# Shaping a minibinder for a death-on-curing toxin

How can a small protein cover a surface where oily side chains lie beside acidic and basic ones? It must bury the hydrocarbon without stranding a charge. That is the problem posed by this site on a type II toxin-antitoxin death-on-curing family toxin from a Chloroflexota bacterium.

Target sequence: MAIYLTALDVEALHVFVMERTGNAPASLRDRALLESAVMRPQMAVHYANADLLAQCALLAVGISQAQAFVDGNKRTAFIAADVFLRANGCLFTEDPLEMARRLEAVASRGGSEEETTAGFAQCLRANVILSQFG

Starting binder, 89 residues: MEEDEFDFFFSSKADFSGDDYDAIEKKFEEEFKKFAEKMKLSPGEQRFFRVLFRLMFRQAKRNGMKPIFEEFVEFFIYHFEFFRELEDI

Computed backbone of the complex, before any changes:
Amino acid sequence: MAIYLTALDVEALHVFVMERTGNAPASLRDRALLESAVMRPQMAVHYANADLLAQCALLAVGISQAQAFVDGNKRTAFIAADVFLRANGCLFTEDPLEMARRLEAVASRGGSEEETTAGFAQCLRANVILSQFG
Amino acid sequence: MEEDEFDFFFSSKADFSGDDYDAIEKKFEEEFKKFAEKMKLSPGEQRFFRVLFRLMFRQAKRNGMKPIFEEFVEFFIYHFEFFRELEDI
Repeated sequence: MAIYLTALDVEALHVFVMERTGNAPASLRDRALLESAVMRPQMAVHYANADLLAQCALLAVGISQAQAFVDGNKRTAFIAADVFLRANGCLFTEDPLEMARRLEAVASRGGSEEETTAGFAQCLRANVILSQFG
Repeated sequence: MEEDEFDFFFSSKADFSGDDYDAIEKKFEEEFKKFAEKMKLSPGEQRFFRVLFRLMFRQAKRNGMKPIFEEFVEFFIYHFEFFRELEDI
């Protein structure tokens, strides 16, 4: 079973990434949207046998598209994905900035939420390895 | 001077040879407080480190591994400096 982020974890990540990029933390527009987004990975294990990278993609796309924060949803989605992978024994094969650019490129193709999630998962499968921690 | 303090903290290893992960967690909290004070981490930076600590500590515990505080700090610093540039995603 994977180690999952809570909504409170994601709020902490949002504060961090906003501060690091020179911005004030933005208000949480809708807590229920955030809670729903963070639950999607483990729901997908139960209902669809989602593997770890599919779960990571669901988390990232869920946070990015839910618009639960007034600002910083994309940045929060990326750091949440990075933290989720590391907590579960995975690392990007490239530096995080380049990975962020690749994931943004997938999101910019257009398409349904499901198509974007599948694209994120494919990108992750090509660019993630097992961590030296594990 | 700051490099010496930073090197000291990175070389500060707690002996986690026991089975009591609660005791290890307490010792990590003490080390984190020292780290946060010396580096003058903001409340948001401290919350971020605590998220990383909780998740990675849980990973180590689940896998029967001994957590190494230096690895948590390395993970924090790596992302701390890197996310400074993560503005336009």

All structures and binding effects here are computed from a prediction model's assessment of the interface, and none is measured. Each design mutates the parent, meaning the best binder so far.

## Design 1

Q: Binder Glu71, in helix 4, has no stable contact with the target. What does E71G do?

A: Predicted affinity decreases. Gly71 makes no stable contact either, so contacts do not explain this. Glycine's flexibility may destabilize the helix.

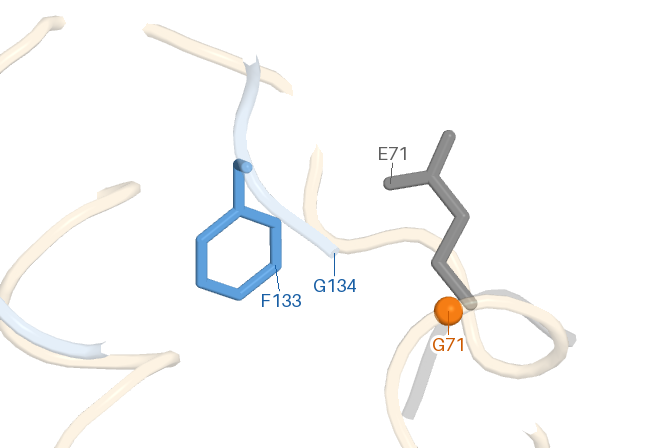
E71G near target Phe133 and Gly134, with the old side chain gray, the new one orange and target residues blue. Each close-up shows one of several predicted models, with close polar atoms joined by dashes; a bond that most other predictions lack is treated as absent in the text.

## Design 2

Q: In binder helix 3, Phe48 rests against target Leu13, Phe16 and Ile79, while Met56 has no steady partner. How does F48Y with M56H fare?

A: The pair lowers predicted affinity. Tyr48 keeps the same neighbors, and His56 finds none. A hydroxyl may be costly in this oily patch, but either mutation could be responsible.

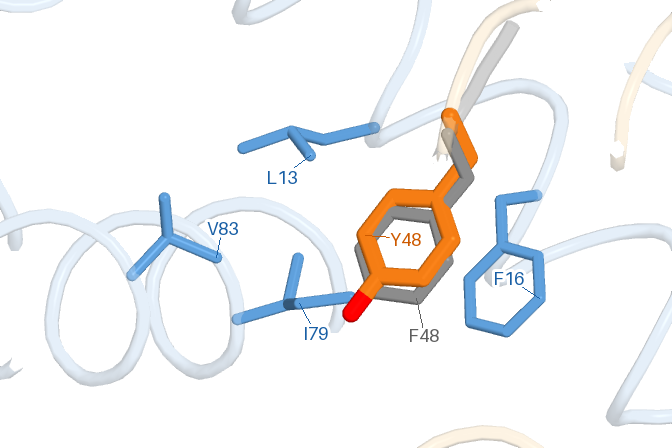
F48Y with target Leu13, Phe16, Ile79 and Val83.

## Design 3

Q: Binder Leu55, in helix 3, lies against target Leu5 and Ala87. What follows from L55G?

A: Predicted affinity decreases sharply. Gly55 only grazes target Ile3 and Ala87, and binder Leu52 loses target Val83. Removing the side chain probably leaves a hydrophobic gap and loosens the helix.

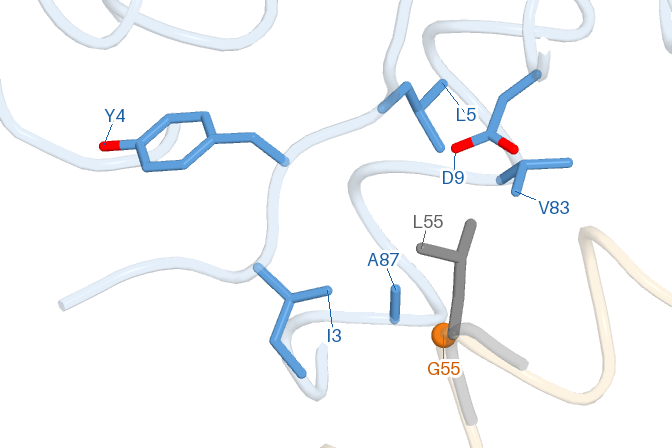
L55G with target Ile3, Leu5, Val83 and Ala87.

## Design 4

Q: Binder Gln59, in helix 3, touches target Ile3 and Ala87. Binder Phe83, in helix 4, meets target Phe78 and Ile79. What happens with Q59Y and F83S?

A: Predicted affinity increases, and this becomes the parent. Tyr59 keeps glutamine's partners and adds target Asn88 and Gly89, while Ser83 sits against target Arg20. Binder Tyr78 also gains a hydrogen bond to target Asp82. The ring's wider coverage may help, as may a smaller residue at 83, but their contributions cannot be separated.

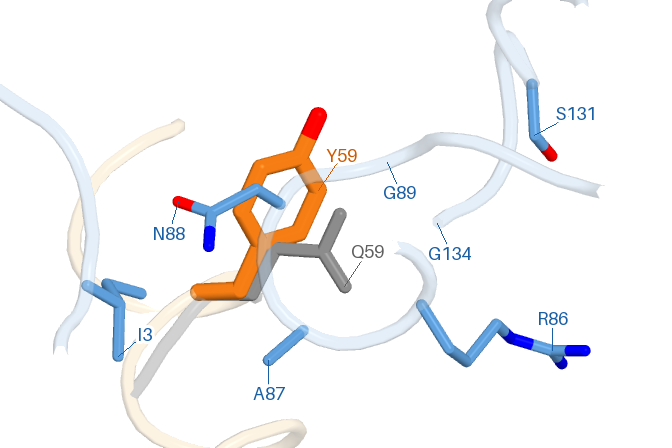
Q59Y with target Ile3, Ala87, Asn88 and Gly89.

## Design 5

Q: Binder Phe76, in helix 4, just brushes target Phe16. Does F76M matter?

A: It brings a decrease in predicted affinity. Met76 has no steady contact, and binder His79 trades target Phe16 for Val83 and Arg86. The ring may help position its neighbors despite its own light contact.

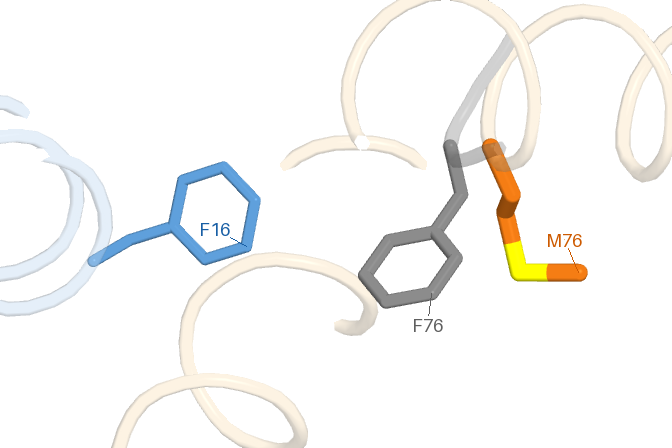
F76M with target Phe16.

## Design 6

Q: Ile89, at the binder's tail, contacts target Arg75 and Ala100. What is the effect of I89Q?

A: Predicted affinity is essentially unchanged, and the parent stays. Gln89 merely skims target Glu104, suggesting that the tail's packing contributes little.

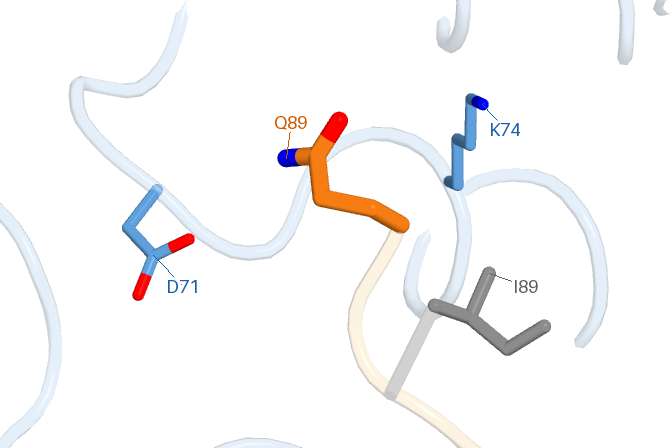
I89Q, with the old binder overlaid on the new pose, near target Asp71 and Lys74.

## Design 7

Q: In helix 4, binder Leu86 nestles against target Arg75, Phe78 and Ile79, and binder Phe76 brushes target Phe16. What comes of combining F76M and L86Y?

A: The decrease in predicted affinity is large. Met76 again lacks a partner, and Tyr86 only grazes target Phe78, Ile79 and Leu97. Since F76M alone costs less, L86Y probably adds to the loss, its rigid ring fitting poorly where leucine sits well.

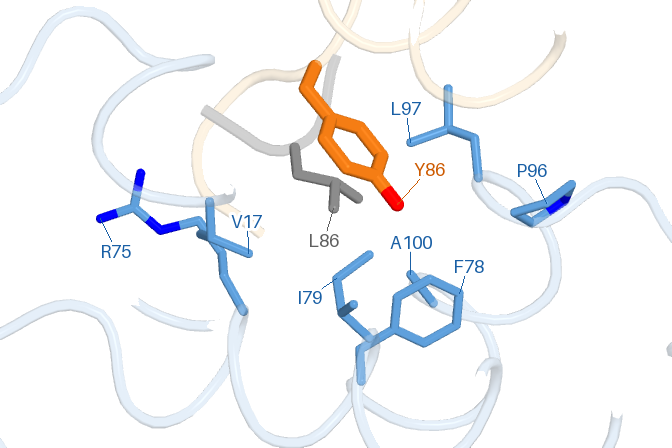
L86Y with target Arg75, Phe78, Ile79 and Leu97.

## Design 8

Q: In binder helix 3, Glu45 touches target Phe16 and forms a salt bridge with target Arg20. Binder Arg62 hydrogen-bonds to the backbone of target Met1 and Ala2. How do E45D and R62Y fare?

A: Together they reduce predicted affinity. The shorter Asp45 loses the bridge and lies near the like charge of target Glu19. Tyr62 replaces the hydrogen bonds with packing against target Ile3. Either loss of polar pairing could account for the result.

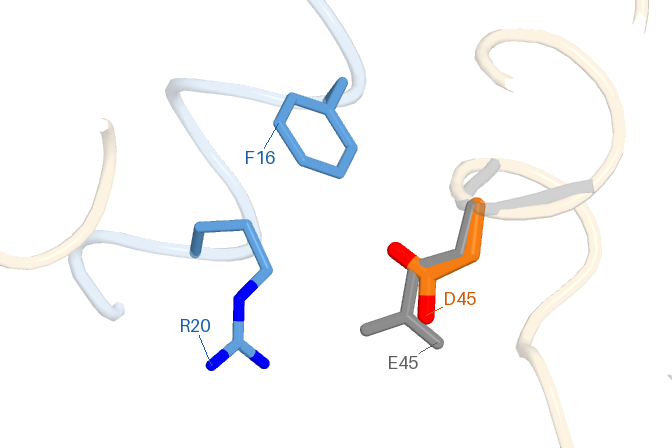
E45D with target Phe16 and Arg20.

## Design 9

Q: Binder Phe75, in helix 4, leans on target Val83 and Arg86. What does F75L do?

A: Predicted affinity increases, making this the new parent. Leu75 retains only Arg86, but binder Met56, Phe76 and Tyr78 now pack against target Ala87, Phe16 and Arg86, respectively. Some contacts go, including Tyr78's hydrogen bond to target Asp82. The smaller side chain may let the surrounding residues settle better.

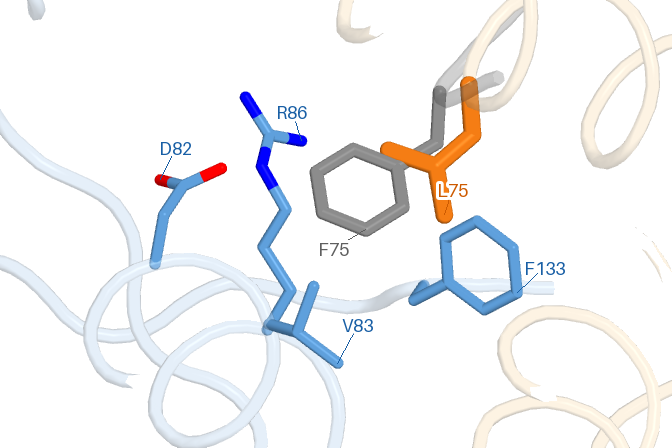
F75L with target Asp82, Val83, Arg86 and Phe133.

## Design 10

Q: Binder Phe48 now touches target Leu13 and Phe16, and binder Ile89 touches target Arg75. What results from F48Y with I89Q?

A: Predicted affinity goes down. Tyr48 keeps its partners, Gln89 has none, and binder Leu86 loses target Phe78. Because I89Q is neutral in an earlier parent, the hydroxyl at 48 is the likelier cause, though F48Y is not tested alone.

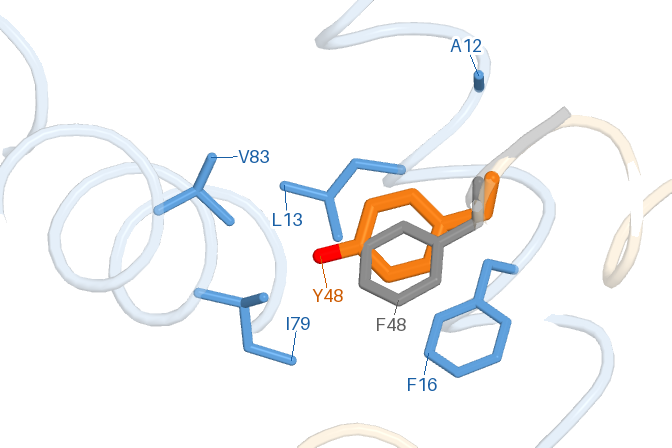
F48Y with target Ala12, Leu13, Phe16 and Ile79.

## Design 11

Q: In helix 4, binder Glu71 skims target Phe133 and Gly134. Binder His79 packs against target Ile79 and Val83 and hydrogen-bonds to target Asp82. What about E71M with H79E?

A: This design shows decreased predicted affinity. Met71 packs against Phe133. Glu79 gains a salt bridge to target Arg86, but gives up histidine's contacts and puts negative charge beside Asp82. That trade plausibly hurts, although E71M may also contribute.

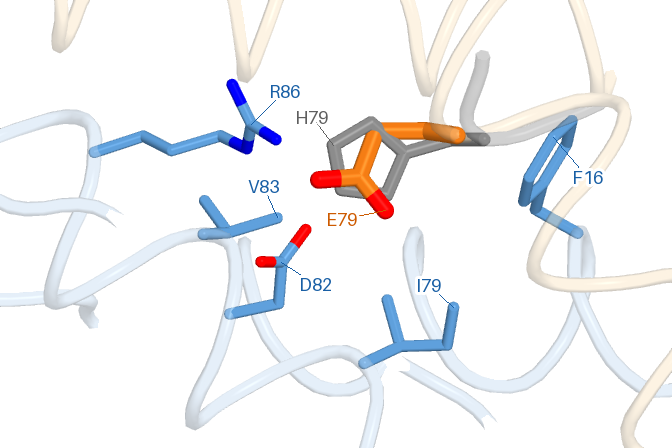
H79E with target Ile79, Asp82, Val83 and Arg86.

## Design 12

Q: Binder Phe48 contacts target Leu13 and Phe16. How does F48L compare?

A: Predicted affinity falls. Leu48 reaches only Phe16, and binder Phe76 loses its own contact with that ring. Leucine is hydrophobic but probably too small to span the patch.

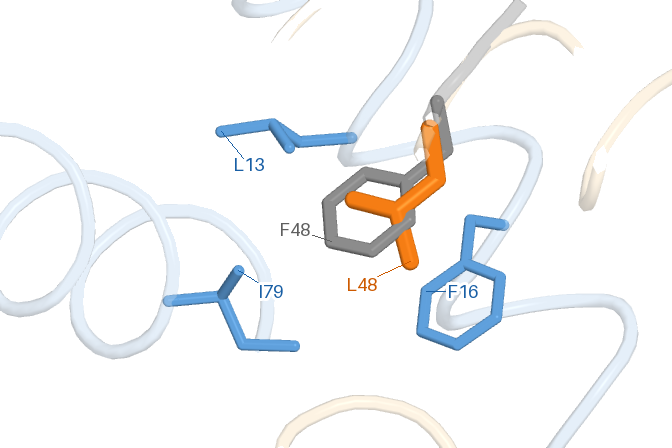
F48L with target Leu13, Phe16 and Ile79.

## Design 13

Q: In helix 4, binder Phe72 has no steady target contact, while binder Tyr78 lies against target Arg86 and Pro96. What follows from F72L and Y78N?

A: The result is lower predicted affinity. Neither new residue holds a target contact. Losing tyrosine's broad packing surface is a plausible cause, but F72L could also disturb the binder's own fold.

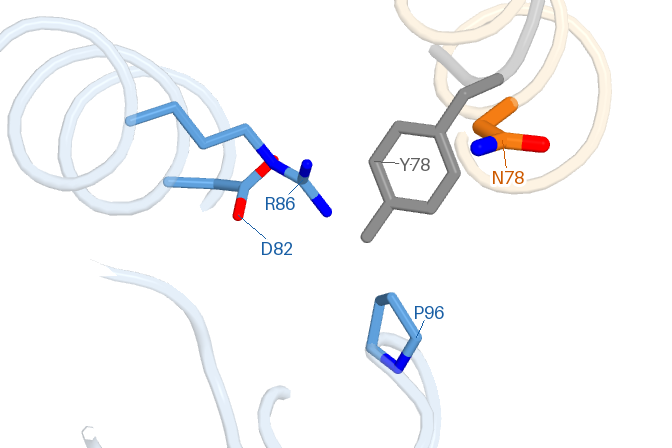
Y78N with target Asp82, Arg86 and Pro96.

## Design 14

Q: Binder Arg47, in helix 3, rests on target Ala12. What does R47M change?

A: Predicted affinity holds about level, so the parent is kept. Met47 touches the same alanine, suggesting that this contact relies on the side chain's hydrocarbon rather than its charge.

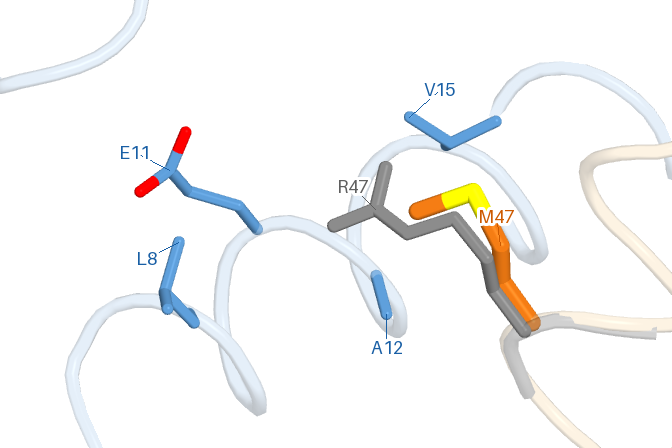
R47M with target Leu8, Glu11, Ala12 and Val15.

## Design 15

Q: Binder Phe80, in helix 4, packs against target Phe16 and Arg20, and its backbone hydrogen-bonds to Arg20. How does F80M fare?

A: There is little change in predicted affinity, and the parent remains. Met80 keeps the packing but not the hydrogen bond, while binder Glu45 regains its salt bridge to Arg20. A flexible hydrophobic chain seems able to stand in for the ring.

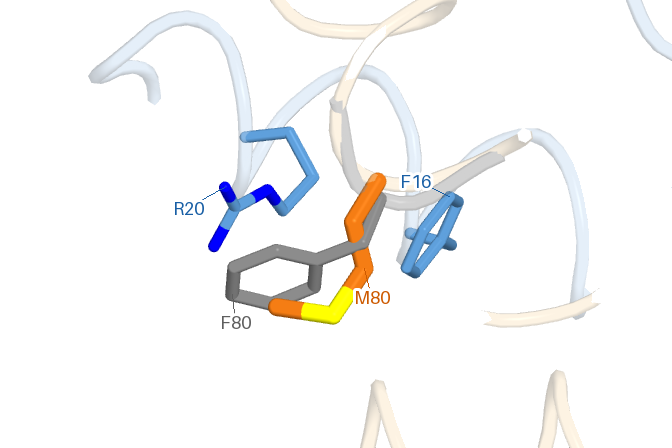
F80M with target Phe16 and Arg20.

## Design 16

Q: In helix 3, binder Val51 touches target Asp9, and binder Arg58 touches target Ile3. What happens with V51R and R58F?

A: Predicted affinity decreases. Arg51 hydrogen-bonds to target Thr6, touches target Leu8 and forms a salt bridge with Asp9, but binder Arg54 loses its bridge to that aspartate. Phe58 still meets Ile3. The arginines may simply compete for the same partner, though R58F cannot be ruled out.

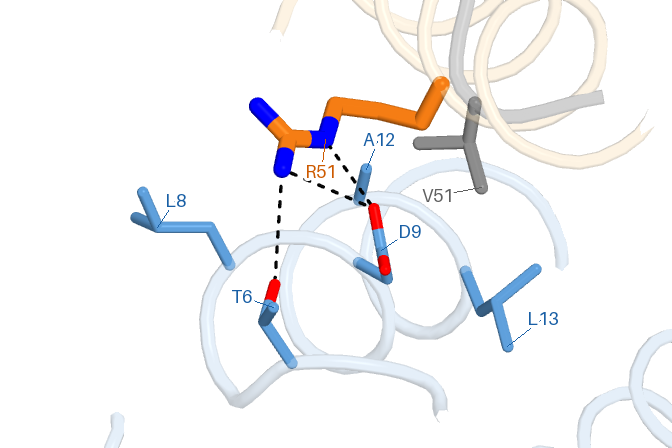
V51R with target Thr6, Leu8 and Asp9.

## What this target wants

Design 9 is the best overall. It carries Q59Y, F83S and F75L, and its modelled interface is confident.

Final sequence: MEEDEFDFFFSSKADFSGDDYDAIEKKFEEEFKKFAEKMKLSPGEQRFFRVLFRLMFRYAKRNGMKPIFEEFVELFIYHFEFSRELEDI

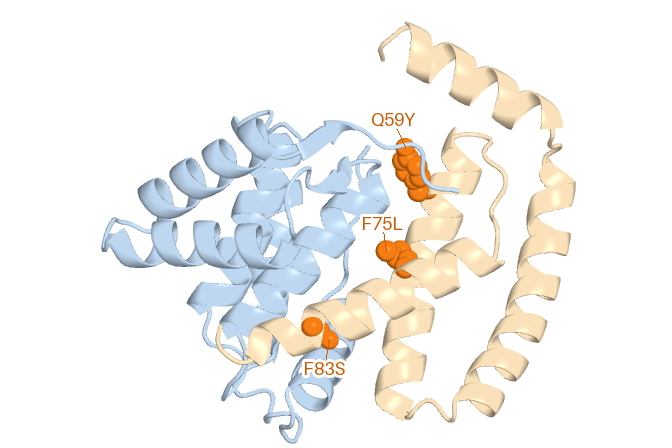
The final complex, with the target pale blue, the binder pale orange and side chains that differ from the start as orange spheres.

The predictions favor closely fitted hydrophobic side chains along binder helices 3 and 4. These include Leu55 against target Leu5, Phe48 across target Leu13 and Phe16, Phe76 beside Phe16, and probably Leu86 against target Arg75, Phe78 and Ile79. Leucine is preferred to phenylalanine at binder position 75, by target Arg86. Tyr59, near target Ile3 and Ala87, is favored as a pair with Ser83.

Evidence from combined mutations also supports keeping binder Tyr78 on target Pro96, His79 by target Asp82, Glu45 near target Arg20, Arg54 paired with target Asp9, and Arg62 at the target's N-terminal backbone. Positions 47 and 80 tolerate methionine, and position 89 tolerates glutamine.

The predictions disfavor glycine at helical positions 55 and 71, leucine at 48 and methionine at 76. Less certainly, they warn against tyrosine at 48 or 86, acids beside the target's acids, and a new salt bridge that displaces an existing one.